# Mutating a minibinder against a dirigent protein

Target, a dirigent protein from Mesangiospermae: MAPFKTSFTILAAFFSLTFLTTIKSETLFARELSAPDQFGLKTEKMTHLRFYLHDIVTAQHPTAVPVAQAATTNTSSTSFGLVLVIDDPLTVGPDLNSTLVGRAQGMFVMSSQSEVSLTMMMNLVFTEGAYKGSTLSVLAQNLVLKNPRELAIVGGTGVFRFARGYIQLRTHTINMTTLNAIVKYDAYALHY

Starting design, a 64-residue minibinder: DKEKEYKAELRQLSHKLAFLNAFINAYSSSGDKDNSEEKKKAKKSYRKVKKEYNKVKKKLKALR

The predicted pose of the binder on its target:
């Protein structure tokens, strides 16, 4: 009598534990984490990155390619609706032959009906040095003819995980015959 | 395949014209006198690209 009751209770507990383990495994989509314990979040630091972006529109191998426009873009005073895809080198100095530090990859959209303005949707992908393999994410307005003009940093990866901040842009040169441009970037990334 | 090639070329030339037009208008409205040489260069480039656009458009029309 007593050994049978005890064995049945142990068997029922075993089934219950097995059930819970299986259910937990199949439903493990998400769990809440304690941020300091899980990610080692500490005092934020500010990293300043300076580099030059090269928009190369006219070349054998262009880095910036117009890919779309609206039916009305050619009659728009601001080229509203023009879309470009970019894969632009980032260099330490304004000379294209200076040290490569990364690439800007994404798109530029002429997005204002009243002024010459880009919406920029791009990743700054670092390929050299201490930040190799890390990225900064940009979604920002660029008032192309202003010096300086400011872009928002909305995220990052690797060293720049949780990054936010801003970038000051100054046009270094623009060639109206080729449409090639060199732009100085001063990025101020707040991250851990 | 010539028709597709000319249409693709016209699209690219049209994009260049739109870009140049935006710079010409921006330089005109900025009020910055130092932009006069850049505006002249942009206008010269616009006329060159427009001439090429019209040449390719003629070639496309001749196919039909």
């Amino acid at each position: 009598m007593a050994p049978f009751k005890t064995s049945f209770t142990i068997l029922a507990a075993f089934f219950s534990l097995t059930f819970l383990t299986t259910i937990k495994s199949e439903t493990l989509f998400a769990r809440e984490l304690s941020a300091p314990d899980q990610f080692g979040l500490k005092t934020e630091k500010m990293t300043h990155l300076r580099f030059y972006l090269h928009d190369i529109v006219t070349a054998q191998h262009p880095t910036a390619v117009p890919v779309a426009q609206a039916a009305t873009t050619n009659t728009s005073s601001t080229s509203f609706g023009l879309v470009l895809v970019i894969d632009d080198p980032l260099t330490v100095g304004p000379d294209l032959n200076s040290t490569l530090v990364g690439r800007a990859q994404g798109m530029f959209v002429m997005s204002s009906q009243s002024e010459v303005s880009l919406t920029m949707m791009m990743n700054l992908v670092f390929t050299e040095g201490a930040y190799k393999g890390s990225t900064l994410s940009v979604l920002a307005q660029n008032l192309v003819l202003k010096n300086p003009r400011e872009l928002a940093i909305v995220g990052g990866t690797g060293v720049f995980r949780f990054a936010r901040g801003y970038i000051q842009l100054r046009t270094h040169t623009i060639n109206m015959t080729t449409l090639n441009a060199i732009v100085k970037y001063d990025a101020y990334a707040l991250h851990y | 395949d010539k028709e597709k090639e000319y249409k693709a070329e016209l699209r690219q030339l049209s994009h260049k014209l739109a870009f140049l037009n935006a710079f010409i208008n921006a330089y005109s409205s900025s009020g910055d006198k130092d932009n006069s040489e850049e505006k002249k260069k942009a206008k010269k480039s616009y006329r060159k690209v427009k001439k090429e656009y019209n040449k390719v458009k003629k070639k496309l029309k001749a196919l039909r």

The binder's first helix lay across the target's strands and loops, meeting a patch around P66, A68 and Q69, a polar stretch from N74 to S79, and hydrophobic residues including L82, V116, L145 and L179. The second helix contacted target M176. All structures and outcomes were computed rather than measured, with effects on binding inferred from the modelled interfaces.

## 1. K16R, L20V, A22R, E38D

Combining K16R, L20V, A22R and E38D lowered predicted affinity, so the starting design stayed. Binder K16 and L20 had rested against target L179, and A22 against target T78, while E38 only grazed target M176. The variant could not be placed reliably. Arginine may have crowded the loop around target T78, but no mutation was tested alone.

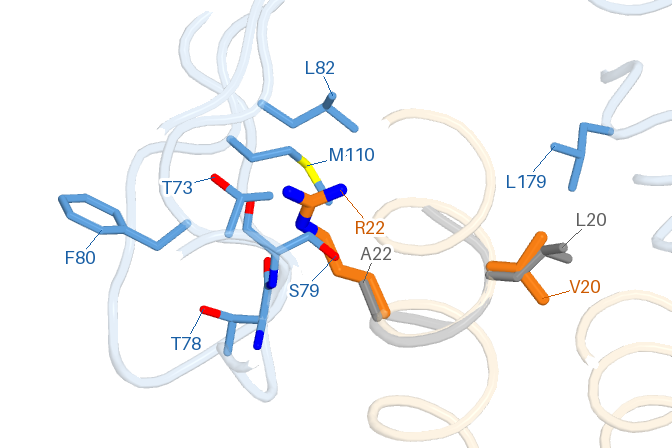
A22R and L20V are laid onto the earlier pose near target T78 and L179, with old side chains gray, new ones orange and target residues blue. Here and below, any dashes link polar atoms that lie close in one sampled model; the description keeps to bonds found in a majority of the models.

## 2. K41E

K41E, in the second helix, ranked about the same and was not kept. Both side chains lay against target M176, suggesting that this contact used their carbon stems and depended little on charge.

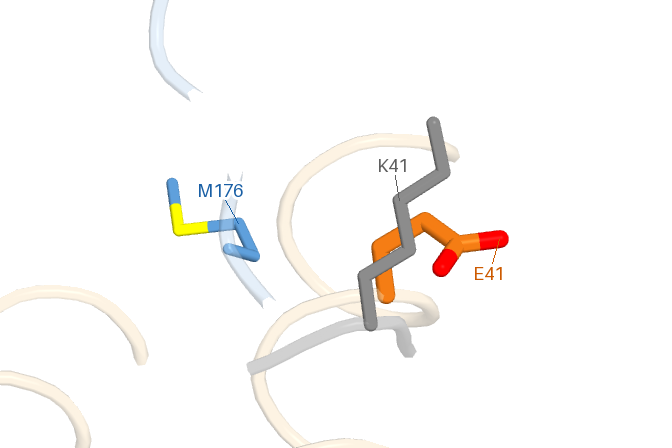
K41E is shown beside target M176.

## 3. Y27M

With Y27M in the first helix, computed binding held steady, and tyrosine stayed. Its ring had leaned on target L145 and M176, which methionine scarcely reached. Close packing here apparently added little.

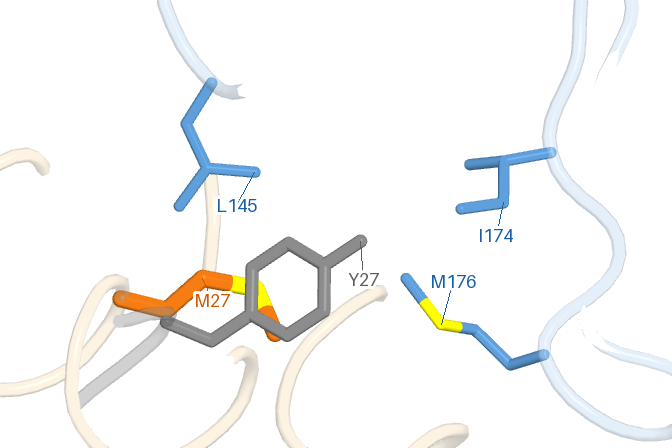
Y27M is shown with target L145, I174 and M176.

## 4. N21S

N21S left predicted affinity essentially unchanged and was set aside. The first-helix asparagine had hydrogen-bonded to the backbone of target S76, whereas the shorter serine only brushed S76 and S77. The bond may have been worth little because water can satisfy the same groups.

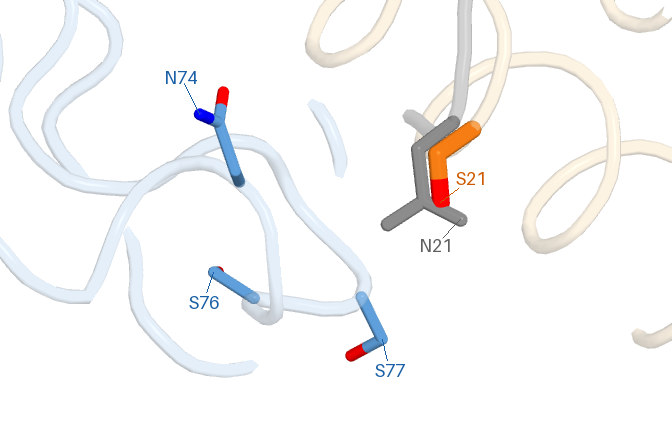
N21S appears beside target N74, S76 and S77.

## 5. A26F

The first-helix mutation A26F made no real difference to the ranking and was dropped. Alanine had touched target V116 and L145. Despite its larger hydrophobic surface, phenylalanine kept only L145.

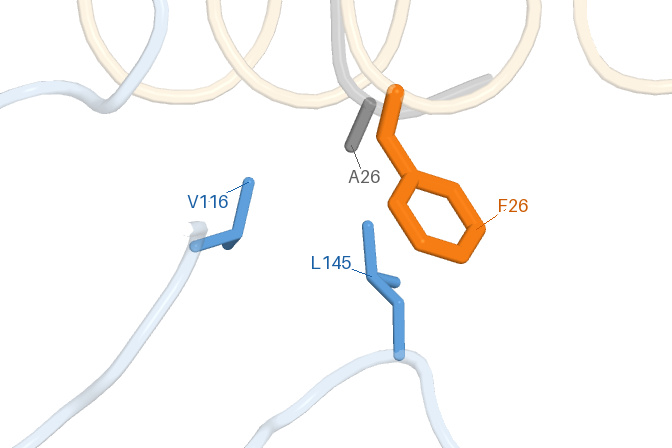
A26F is shown with target V116 and L145.

## 6. F23I

Predicted affinity was about level with F23I, which was not adopted. The first-helix phenylalanine had nestled among target L145, I174 and M176. Isoleucine reached only M176, and binder Y27 lost its own contact with that residue. The contacts did not explain why these losses were tolerated.

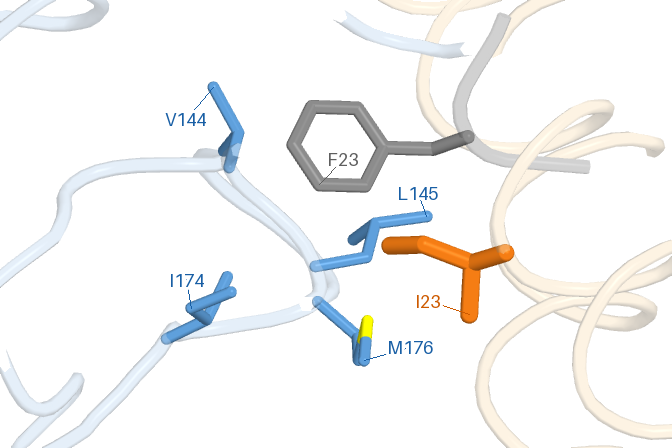
F23I appears among target V144, L145, I174 and M176.

## 7. A18S, R47K

Predicted affinity rose with A18S and R47K, making this variant the best design so far. In the first helix, binder S18 kept the backbone hydrogen bond to target S79 and added a side-chain bond to it. Binder F23 gained contact with target V116 as binder A26 lost it.

Position 47, in the second helix, had no lasting contact before or after. A small hydroxyl suited to the polar loop was therefore the likelier cause, though it was not isolated.

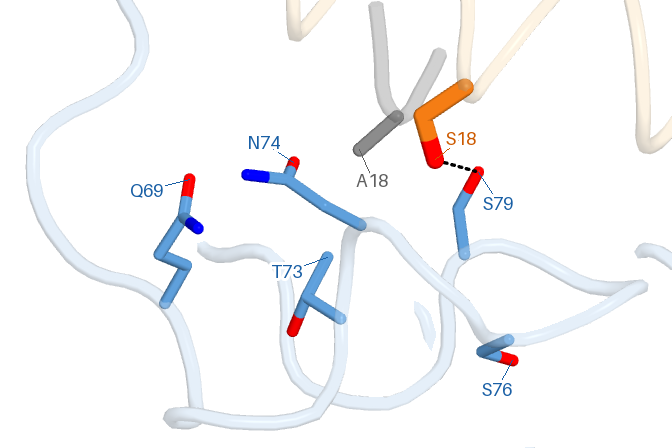
A18S is shown with target T73, N74, S76 and S79.

## 8. L20D, Y27F

L20D with Y27F sent computed binding sharply down, and both were discarded. Binder L20 had contacted target L179, and Y27 had sat by target L145 and M176. No dependable pose emerged for the variant. Since position 27 had tolerated methionine, the more plausible cost was placing a charged aspartate against the target's leucine.

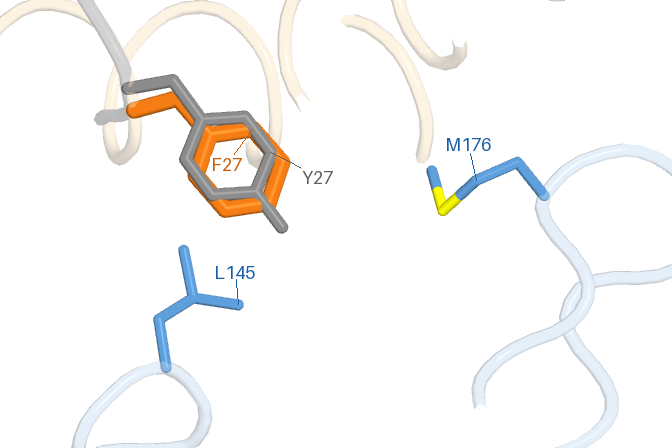
Y27F is shown near target L145 and M176.

## 9. F19M

F19M ranked better and was carried forward. In the best design so far, this first-helix phenylalanine had met target L82, L84, M110 and L179. Methionine kept all but L84, and binder Q12 gained a hydrogen bond to the backbone of target V57. A flexible hydrophobic chain may have fitted this surface more comfortably than a rigid ring.

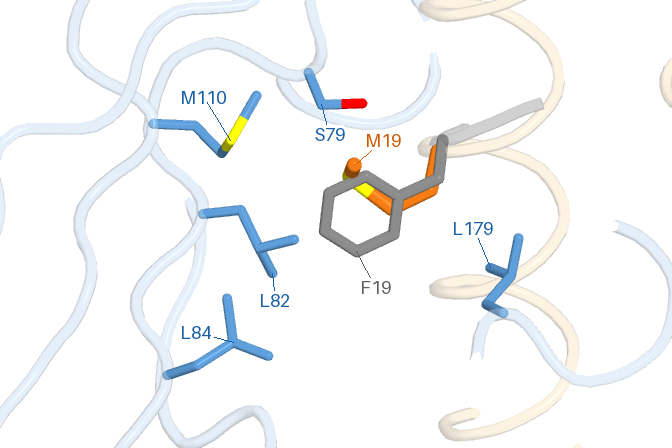
F19M appears among target L82, L84, M110 and L179.

## 10. K16N, F23I

Together, K16N and F23I left computed binding about where it was, and neither was kept. Binder N16 retained lysine's hydrogen bond to target T58 and contact with L179, trading packing against T58 for a bond to the T178 backbone. Binder I23 kept target M176 but gave up V116, L145, I174 and L179.

Elsewhere, binder K48 and V49 reached target T177, while binder S14, H15 and Y27 lost target N74, L82 and L145, respectively. Gains and losses may have cancelled.

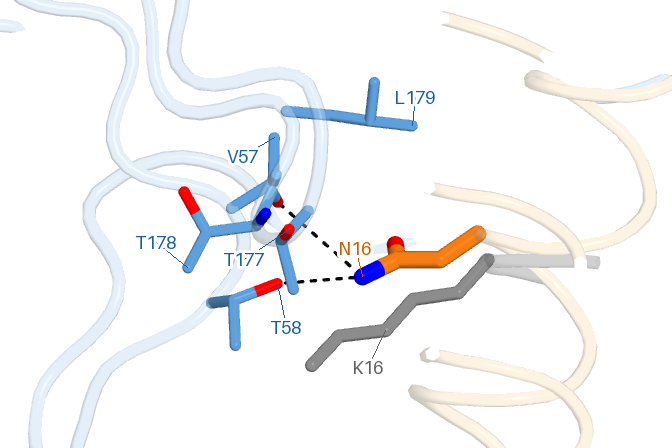
K16N is shown with target T58, T177, T178 and L179.

## 11. R11F, H15S, F23Y, N54D

Predicted affinity was far higher with R11F, H15S, F23Y and N54D, and all four were carried forward. Binder R11 had made no persistent contact, but F11 spread over target P66, V67, A68 and Q69. Binder S15 kept histidine's contact with target P66 and hydrogen bond to Q69, losing L82. Binder Y23 kept its hydrophobic neighbours except target V116, and position 54 remained unengaged.

Binder Q12 shifted its hydrogen bond from the backbone of target V57 to that of P66, which it also packed against. Binder S14 switched from target N74 to Q69, and binder K16 stopped packing against target T58.

A ring covering a largely nonpolar strand, with serine making room a helical turn away, could explain the gain, but no single mutation could be credited.

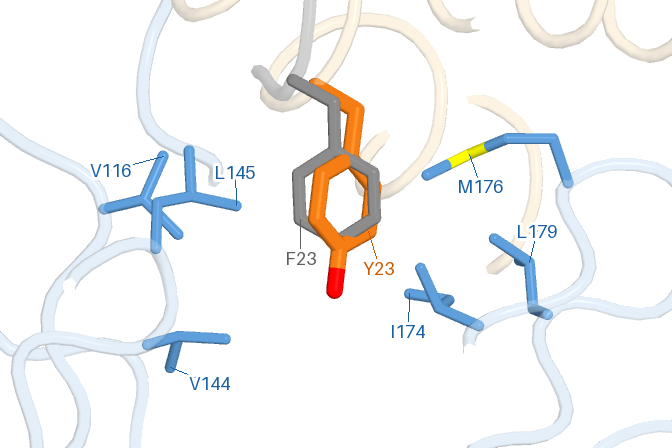
F23Y is shown among target V116, L145, I174, M176 and L179.

## 12. A22L

A22L ranked worse, so alanine stayed. Leucine kept the contact with target T78 and reached V116, and binder S14 regained its bond to target N74. However, binder N25 lost its hydrogen bond to the backbone of target S77. The extra bulk may have disturbed how the first helix sat against this loop.

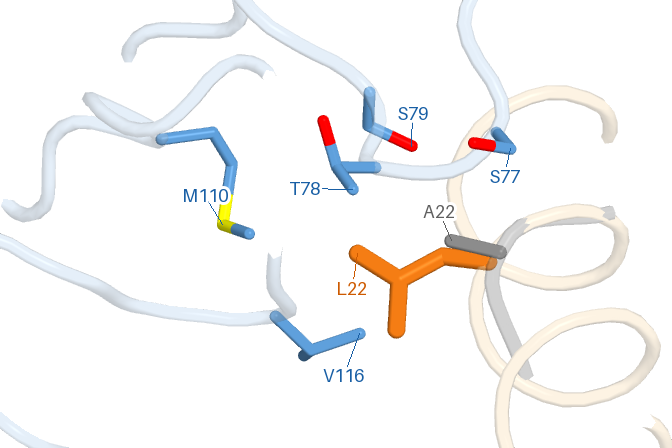
A22L appears with target S77, T78 and V116.

## 13. L63A

L63A had no appreciable effect on predicted affinity and was not retained. At this position, near the end of the second helix, neither residue consistently touched the target.

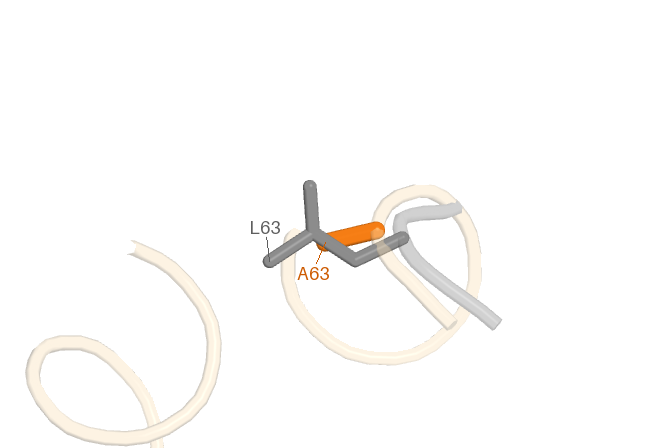
L63A is shown with no target residue close enough to draw.

## 14. F11H, S18Q, L20P, E38F

The variant with F11H, S18Q, L20P and E38F ranked far worse and was dropped. Binder F11 had covered target P66 through Q69, and S18 had hydrogen-bonded to target S79 and the T73 backbone. Binder L20 had met target L179, while E38 skimmed target I174 and M176.

The new pose was too uncertain to read. Proline may have disrupted the first helix, as it cannot donate a backbone hydrogen bond, but the other mutations could also have contributed.

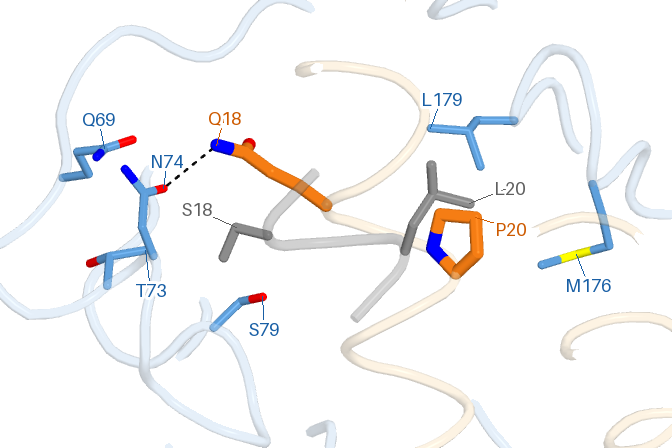
S18Q and L20P are shown with target T73, S79 and L179.

## 15. A22Y

With A22Y, predicted affinity fell, and the mutation was not kept. Tyrosine exchanged alanine's contact with target T78 for S79, M110, V116, L118 and V144, plus a hydrogen bond to the S117 backbone. Binder M19 and A26 also gained packing.

However, binder Q12 lost its hold on target P66, and binder S18 its bond to the backbone of target T73. As with leucine, a larger residue seemed to gain local contacts at the expense of hydrogen bonds elsewhere along the helix.

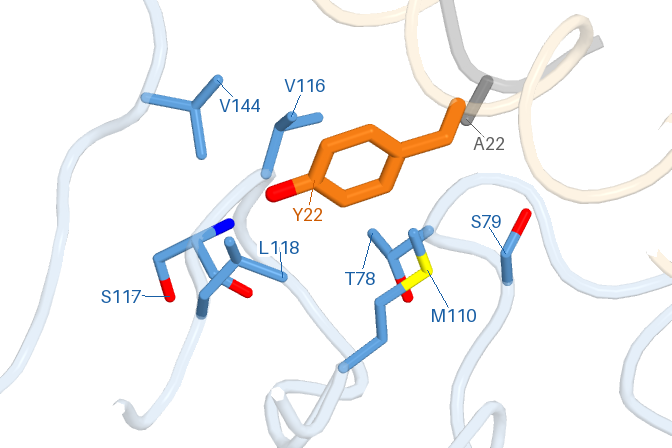
A22Y appears among target T78, M110, V116, S117, L118 and V144.

## Final design

Variant 11 was the overall best and ranked far better than the start. It carried R11F, H15S, A18S, F19M, F23Y, R47K and N54D, and its interface was predicted with confidence.

Final sequence: DKEKEYKAELFQLSSKLSMLNAYINAYSSSGDKDNSEEKKKAKKSYKKVKKEYDKVKKKLKALR

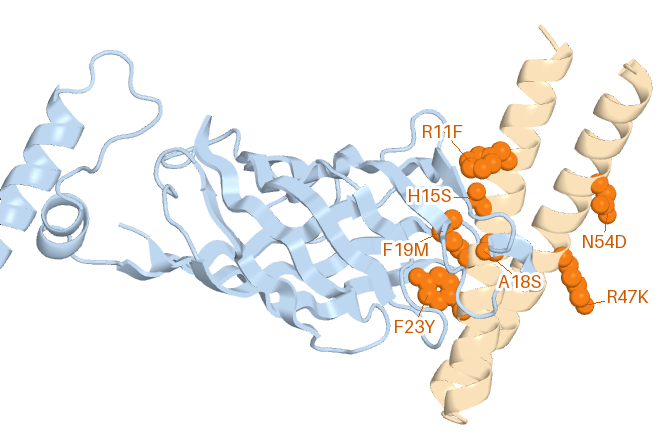
The final complex is shown with the target pale blue, the binder pale orange and side chains that differ from the start as orange spheres.

## What the predictions favored

The first helix carried most of the interface. The predictions favored an aromatic ring at binder position 11 over target P66 through Q69, methionine at 19 against target L82 and L179, and leucine at 20 beside L179. Tyrosine at 23 met target L145, I174, M176 and L179, although isoleucine had been tolerated there. The evidence for F11, L20 and Y23 came only from combined mutations.

Polar partners suited the rest of the site. Binder S14 and S15 bonded to target Q69, S18 to target T73 and S79, and K16 to target T58, while binder Q12 and N25 engaged the target backbone. From the second helix, K41, A42 and S45 held target M176.

The predictions favored keeping binder position 22 small, even when larger residues added contacts, and, less certainly, avoiding charge or proline at position 20.